# Substitutions at the interface of a minibinder with UreE

The target is the urease accessory protein UreE from Weeksellaceae, a member of a family that delivers nickel to urease. The site comprises one face of a helix and the neighbouring strands and loops.

Target sequence: MENQLVIIDEIQSKTEEVENILDQLTIEWFEIRKQKITRKTTAGLTLELRLQTKNEWQNGDRLFHENKLIALVYIKPCLCIQFSAKSKSDAADFCYFVGNRHLPIYWKNDDDNQLLLPYDGRMYEQLLTRYQDKIQLVEAQLISEFLLKNLVKN

Starting binder sequence: MKTLRELAAEAFEEFAEHPEKLRRFIGDDDDDDDDDDAGFLLRYLVAIAQISDEEFRRIIESQ

Here is the predicted structure of the unmutated complex.
Amino acid sequence: MENQLVIIDEIQSKTEEVENILDQLTIEWFEIRKQKITRKTTAGLTLELRLQTKNEWQNGDRLFHENKLIALVYIKPCLCIQFSAKSKSDAADFCYFVGNRHLPIYWKNDDDNQLLLPYDGRMYEQLLTRYQDKIQLVEAQLISEFLLKNLVKN
Amino acid sequence: MKTLRELAAEAFEEFAEHPEKLRRFIGDDDDDDDDDDAGFLLRYLVAIAQISDEEFRRIIESQ
């Protein structure tokens, strides 16, 4: 019987270098803290991976077997609610709304202009009604580096 | 032209300088837990503005 299970024995953070490997292990944004994942890559290779010393899976994590790069972790883009403000009044109103509901929010990227929430139909209808043209639906990656930290502590 | 970070910082500073605007913004409720509402508003503003603890204390103490 052919065995396509590959056990990943080393994980390295992404680098700025271009990787020649095209195979990807796709995970959802809410799976980044799973201790063990067994899953097929885009090319059909079944991988078993464990977090080891990491706290979370990160987009672009490099997965090795016997010193050979096998695949990159890819956090799948998902439907998100995007908020943009044009005034301090809008920013304050949004913070009041999401703060009272303890909603997780992410920076879309590091340009300091747009926030994302994971899509929820009820939440989308409420936000659209309240903020109208400041709300858009986009596909984006929810990456933990951009999660606004410490919002639920204290 | 202004980033969301800058807008949130301006909103926080305005509420710090003019606490009556914060009260009007959250409303005059019947003594229910209004402190939680204001606390979450300010916490989200501080987080979006990326205001450090030192900067927060400096702003509050300047009032």

The binder has 63 residues and three helices; all residues cited with higher numbers belong to the target. Every structure and effect described here comes from computational prediction, with none measured. Each round modifies the best design so far, called the parent, and is judged against it.

## Helix 3 and the target helix

Round 1 makes I48V in helix 3, where isoleucine lies against target I105, W107, L115 and L148. The substitution is predicted to be strongly deleterious, and the binder can no longer be placed reliably. In this parent, the fit to the hydrophobic patch may depend on the methylene group that valine lacks.

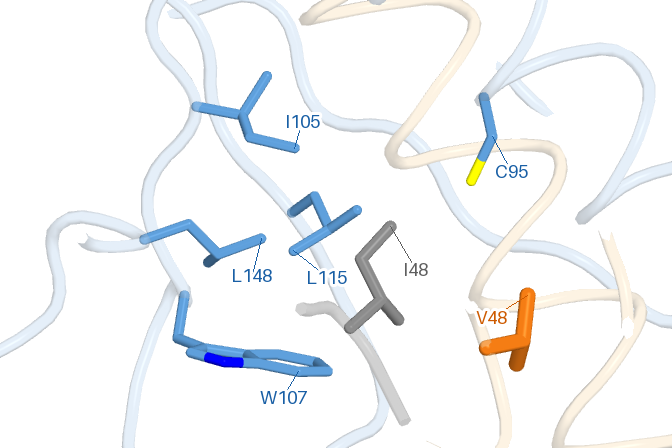
I48V is overlaid on the parent's pose near target C95, I105, W107, L115 and L148, with the old side chain gray, the new one orange and target residues blue. In every panel, a dashed line is a polar contact in that particular model; the text goes by what most predictions agree on, which may be fewer bonds.

In round 2, F40N replaces a ring that touches target G99 and H102. The change is predicted to be beneficial and is carried forward. N40 retains only the G99 contact, suggesting that a smaller, polar side chain suits the end of the target helix better than a bulky ring.

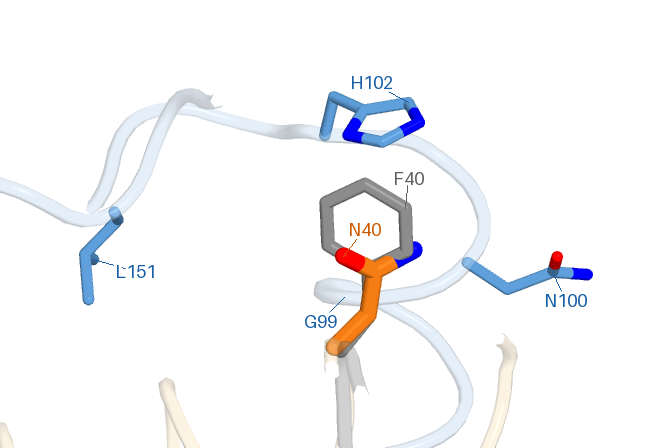
F40N is shown with target G99, N100, H102 and L151.

## Helix 1 and the flanks of the target helix

Round 3 combines L7Q, N40I and Y44T. In the parent, L7 lies along target A85 through K88 and N40 touches G99, while Y44 contacts C95, V98, G99, I105 and L151 and hydrogen bonds to the L103 backbone. The set is predicted to be strongly deleterious, leaving no dependable binding mode. Losing the tyrosine's reach is a plausible cause, but its effect is not isolated.

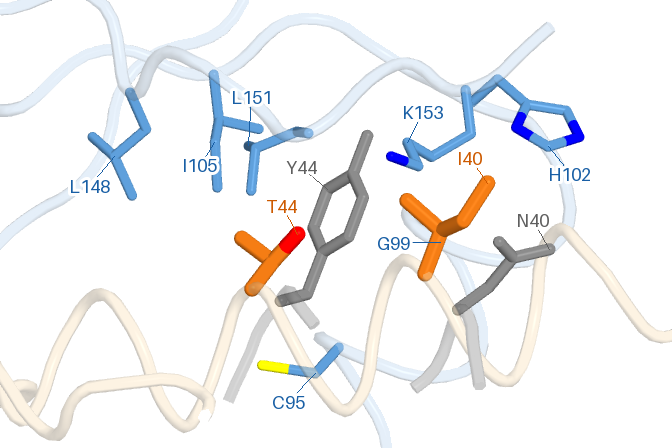
Y44T and N40I are overlaid on the parent's pose near target C95, G99, H102, I105 and L151.

Round 4 tests L7E alone, replacing the leucine beside target A85, K86, S87 and K88. The predicted effect is strongly deleterious, and the binder's position becomes uncertain. Despite the nearby lysines, this spot probably calls for nonpolar packing, which a carboxylate supplies poorly.

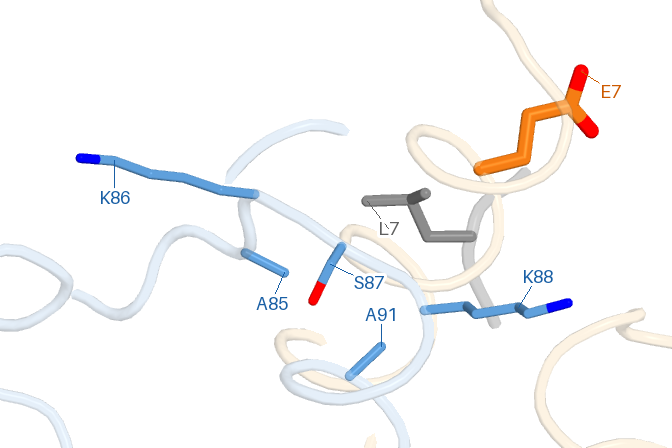
L7E is overlaid on the parent's pose beside target A85 through K88 and A91.

Round 5 introduces L7F, D37N and V46A. L7 covers the same target stretch, D37 touches Y96, and V46 has no persistent target partner. Together they are predicted to be beneficial, and all three enter the parent. F7 preserves the leucine's contacts, N37 reaches N100 as well as Y96, A46 stays off the interface, and binder A11 now meets K88. Fuller packing or the removal of a charge could help, although no single substitution can be credited.

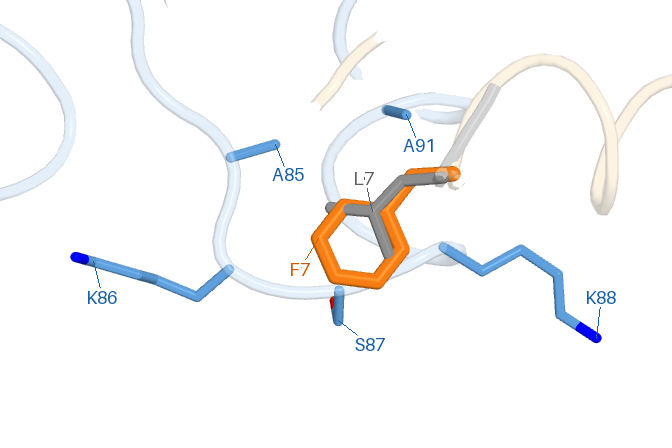
L7F is shown beside target A85 through K88 and A91.

Round 6 makes F25K, D30E and Y44F. F25 rests on target A92, D93 and Y96, D30 hydrogen bonds to Y96, and Y44 to the L103 backbone. This combination is predicted to be deleterious. K25 forms a salt bridge with D93 but leaves A92 and Y96, E30 disengages, and F44 keeps most of the ring's packing without the hydrogen bond. Binder L4, A11 and N37 also lose some packing. These losses apparently outweigh the salt bridge and new hydrogen bonds from N37 and N40 to target N100.

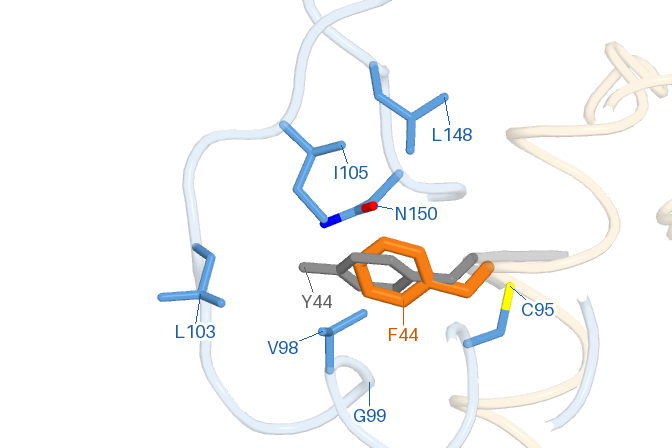
Y44F is shown with target C95, V98, G99, L103, I105 and L148.

## The hydrophobic patch and the far end of helix 1

Round 7 applies L4F. The leucine sits among target F83, A91, W107, N113 and L115, with backbone hydrogen bonds to D112 and N113. Phenylalanine is predicted to be deleterious. It reaches A85 but loses W107 and the bond to N113, suggesting that the rigid ring fits this pocket less well.

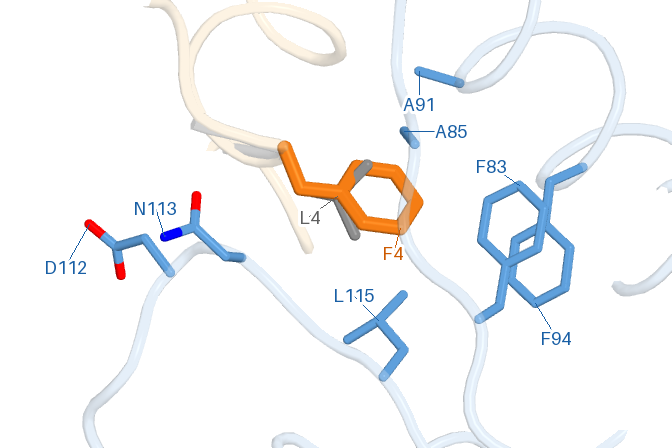
L4F is shown among target F83, A85, A91, D112, N113 and L115.

E17Q, in round 8, alters a helix 1 residue with no lasting target contact. It is predicted to be neutral, and the parent stands. Q17 is likewise unengaged, which probably explains why the charge matters little.

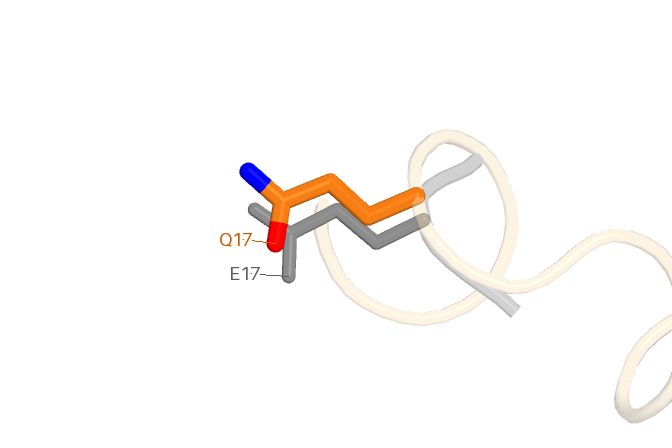
E17Q is shown with no target residue near enough to draw.

Round 9 makes I48V in the current parent, whose isoleucine contacts target I105, W107, L115 and L148. Here the substitution is predicted to be beneficial, and it is retained. V48 exchanges I105 for C95 and keeps the other partners. The contacts alone do not explain the reversal from round 1, but the intervening substitutions may seat helix 3 so that a shorter side chain fits.

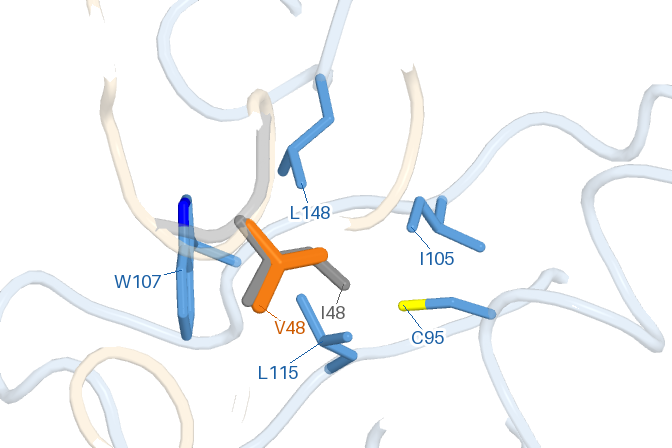
I48V is shown with target C95, I105, W107, L115 and L148.

Round 10 places L4F in the parent carrying V48, where leucine still touches target F83, A91, W107, N113 and L115. A strongly deleterious effect is predicted. F4 adds an A85 contact and a backbone hydrogen bond to N113, but binder positions 4 and 5 lose their backbone bonds to D112. T3 also leaves D112, and V48 leaves C95. The larger ring probably disturbs the backbone pairing with this target loop.

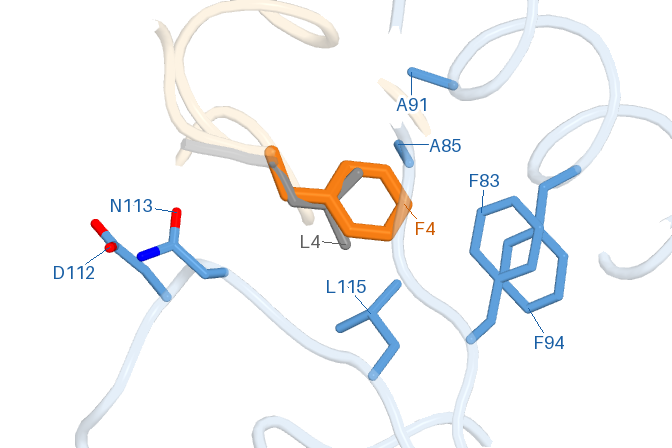
L4F is shown near target F83, A85, A91, D112, N113 and L115.

## The target helix and its rim

Round 11 combines F7L, I26V and D35E. F7 lies along target A85 through K88, I26 touches Y96, and D35 hydrogen bonds to H102. The set is predicted to be strongly deleterious. The binder shifts: L7 keeps only K88, V26 and E35 lose their partners, and the L4 contact with F83 and the Y44 bond to L103 are among the other losses. Weakening several supports at once may let the whole interface slip.

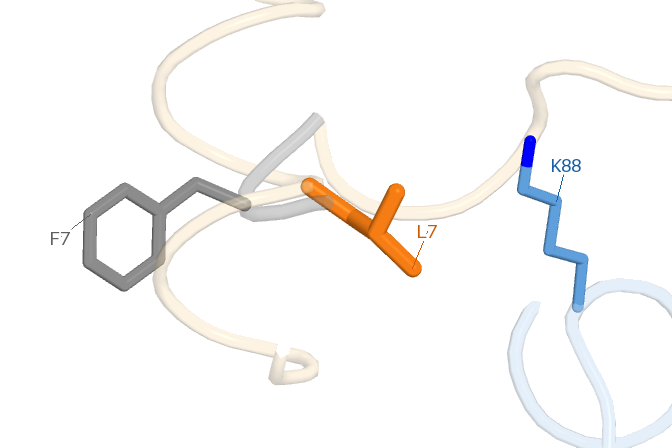
F7L is shown near target K88, with the parent binder overlaid on the new pose.

In round 12, F15A removes a ring that rests on target A92. The truncation is predicted to be deleterious. Alanine no longer reaches the target, and new hydrogen bonds from binder F25, N37 and N40 apparently fail to make up for the lost nonpolar packing.

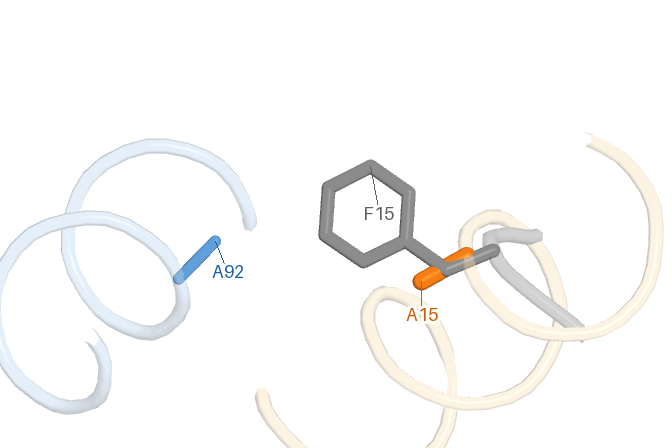
F15A is shown with target A92.

Round 13 makes R43K at a helix 3 residue touching target V152. Predicted to be neutral, it is not adopted. Lysine has no consistent target partner, so the V152 contact seems to contribute little.

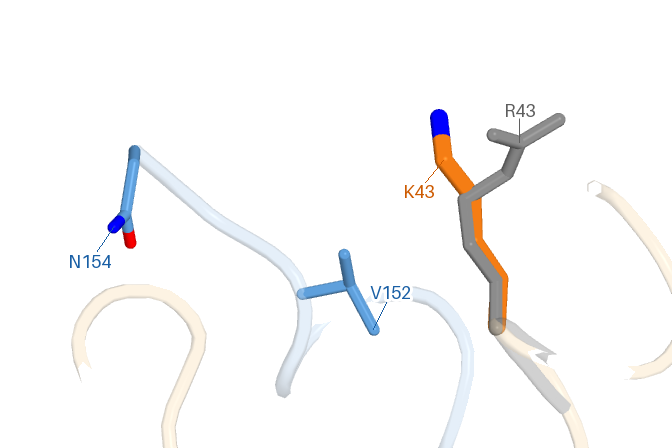
R43K is shown with target V152 and N154.

N37V, in round 14, replaces the asparagine against target Y96 and N100. The prediction is neutral, and N37 stays. Valine keeps only Y96, while binder D29 gains a hydrogen bond to Y96 and Y44 meets H102. The amide therefore appears dispensable.

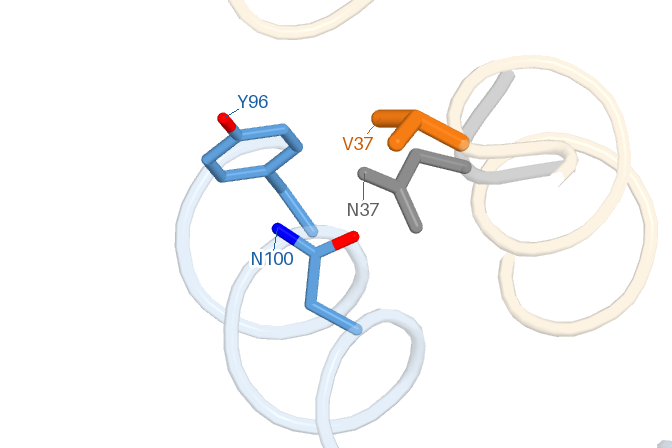
N37V is shown with target Y96 and N100.

## The binder's N-terminus and the target loops

Round 15 makes T3I, just before helix 1, where threonine contacts target D112 and N113. Isoleucine is predicted to be strongly deleterious, and no reliable arrangement of the complex emerges. A larger side chain without a hydroxyl is probably a poor match for this polar loop.

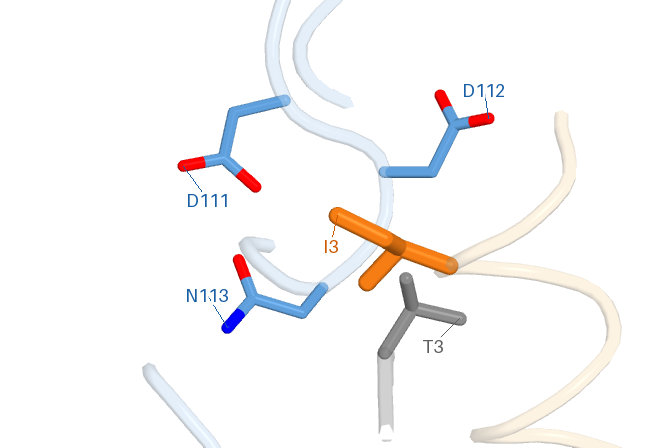
T3I is overlaid on the parent's pose near target D111, D112 and N113.

Round 16 tests F7L alone, replacing the ring along target A85 through K88. The reversion is predicted to be neutral, and the parent keeps F7. Leucine loses A85 but holds K86, S87 and K88. This suggests that the loss in round 11 required at least one of the accompanying substitutions, and cautions against crediting phenylalanine for round 5.

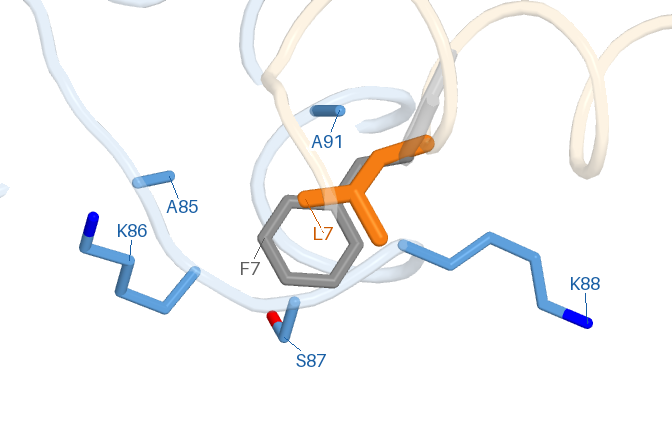
F7L is shown beside target A85 through K88 and A91.

## The complete interface

The best design is the product of round 9, carrying L7F, D37N, F40N, V46A and I48V. It is predicted to be far better than the starting binder, and its interface is modelled with confidence.

Final binder sequence: MKTLREFAAEAFEEFAEHPEKLRRFIGDDDDDDDDDNAGNLLRYLAAVAQISDEEFRRIIESQ

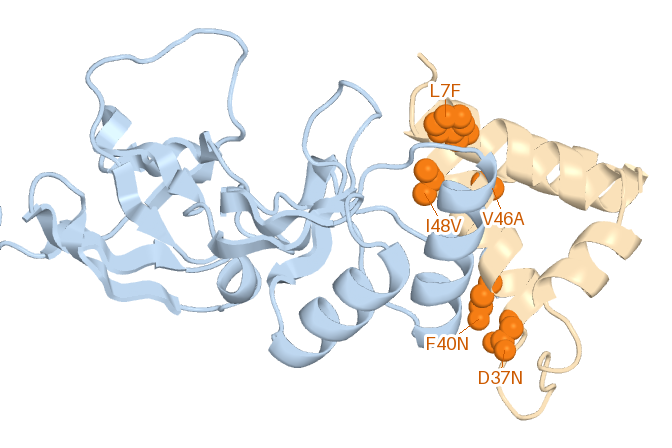
The final complex is shown with the target pale blue, the binder pale orange and side chains that differ from the start as orange spheres.

The predictions favor closely fitted aliphatic side chains on the patch around target W107 and L115: leucine at binder position 4, and valine or isoleucine at 48, depending on the surrounding sequence. Beside the patch, they favor threonine at 3 and intact backbone pairing of positions 4 and 5 with target D112. Position 7 is best kept nonpolar, as leucine or phenylalanine.

Along the target helix, the preferred design places F15 on A92 and a small polar residue at 40. It also retains F25 and I26 on Y96, D35 at H102, and Y44 bonded to the L103 backbone, although evidence for these comes only from combined substitutions. Binder positions 17, 37 and 43 tolerate the replacements tested alone. The changes to avoid, by these predictions, are a bulky hydrophobe at 3, phenylalanine at 4 or 40, a negative charge at 7 and truncation at 15.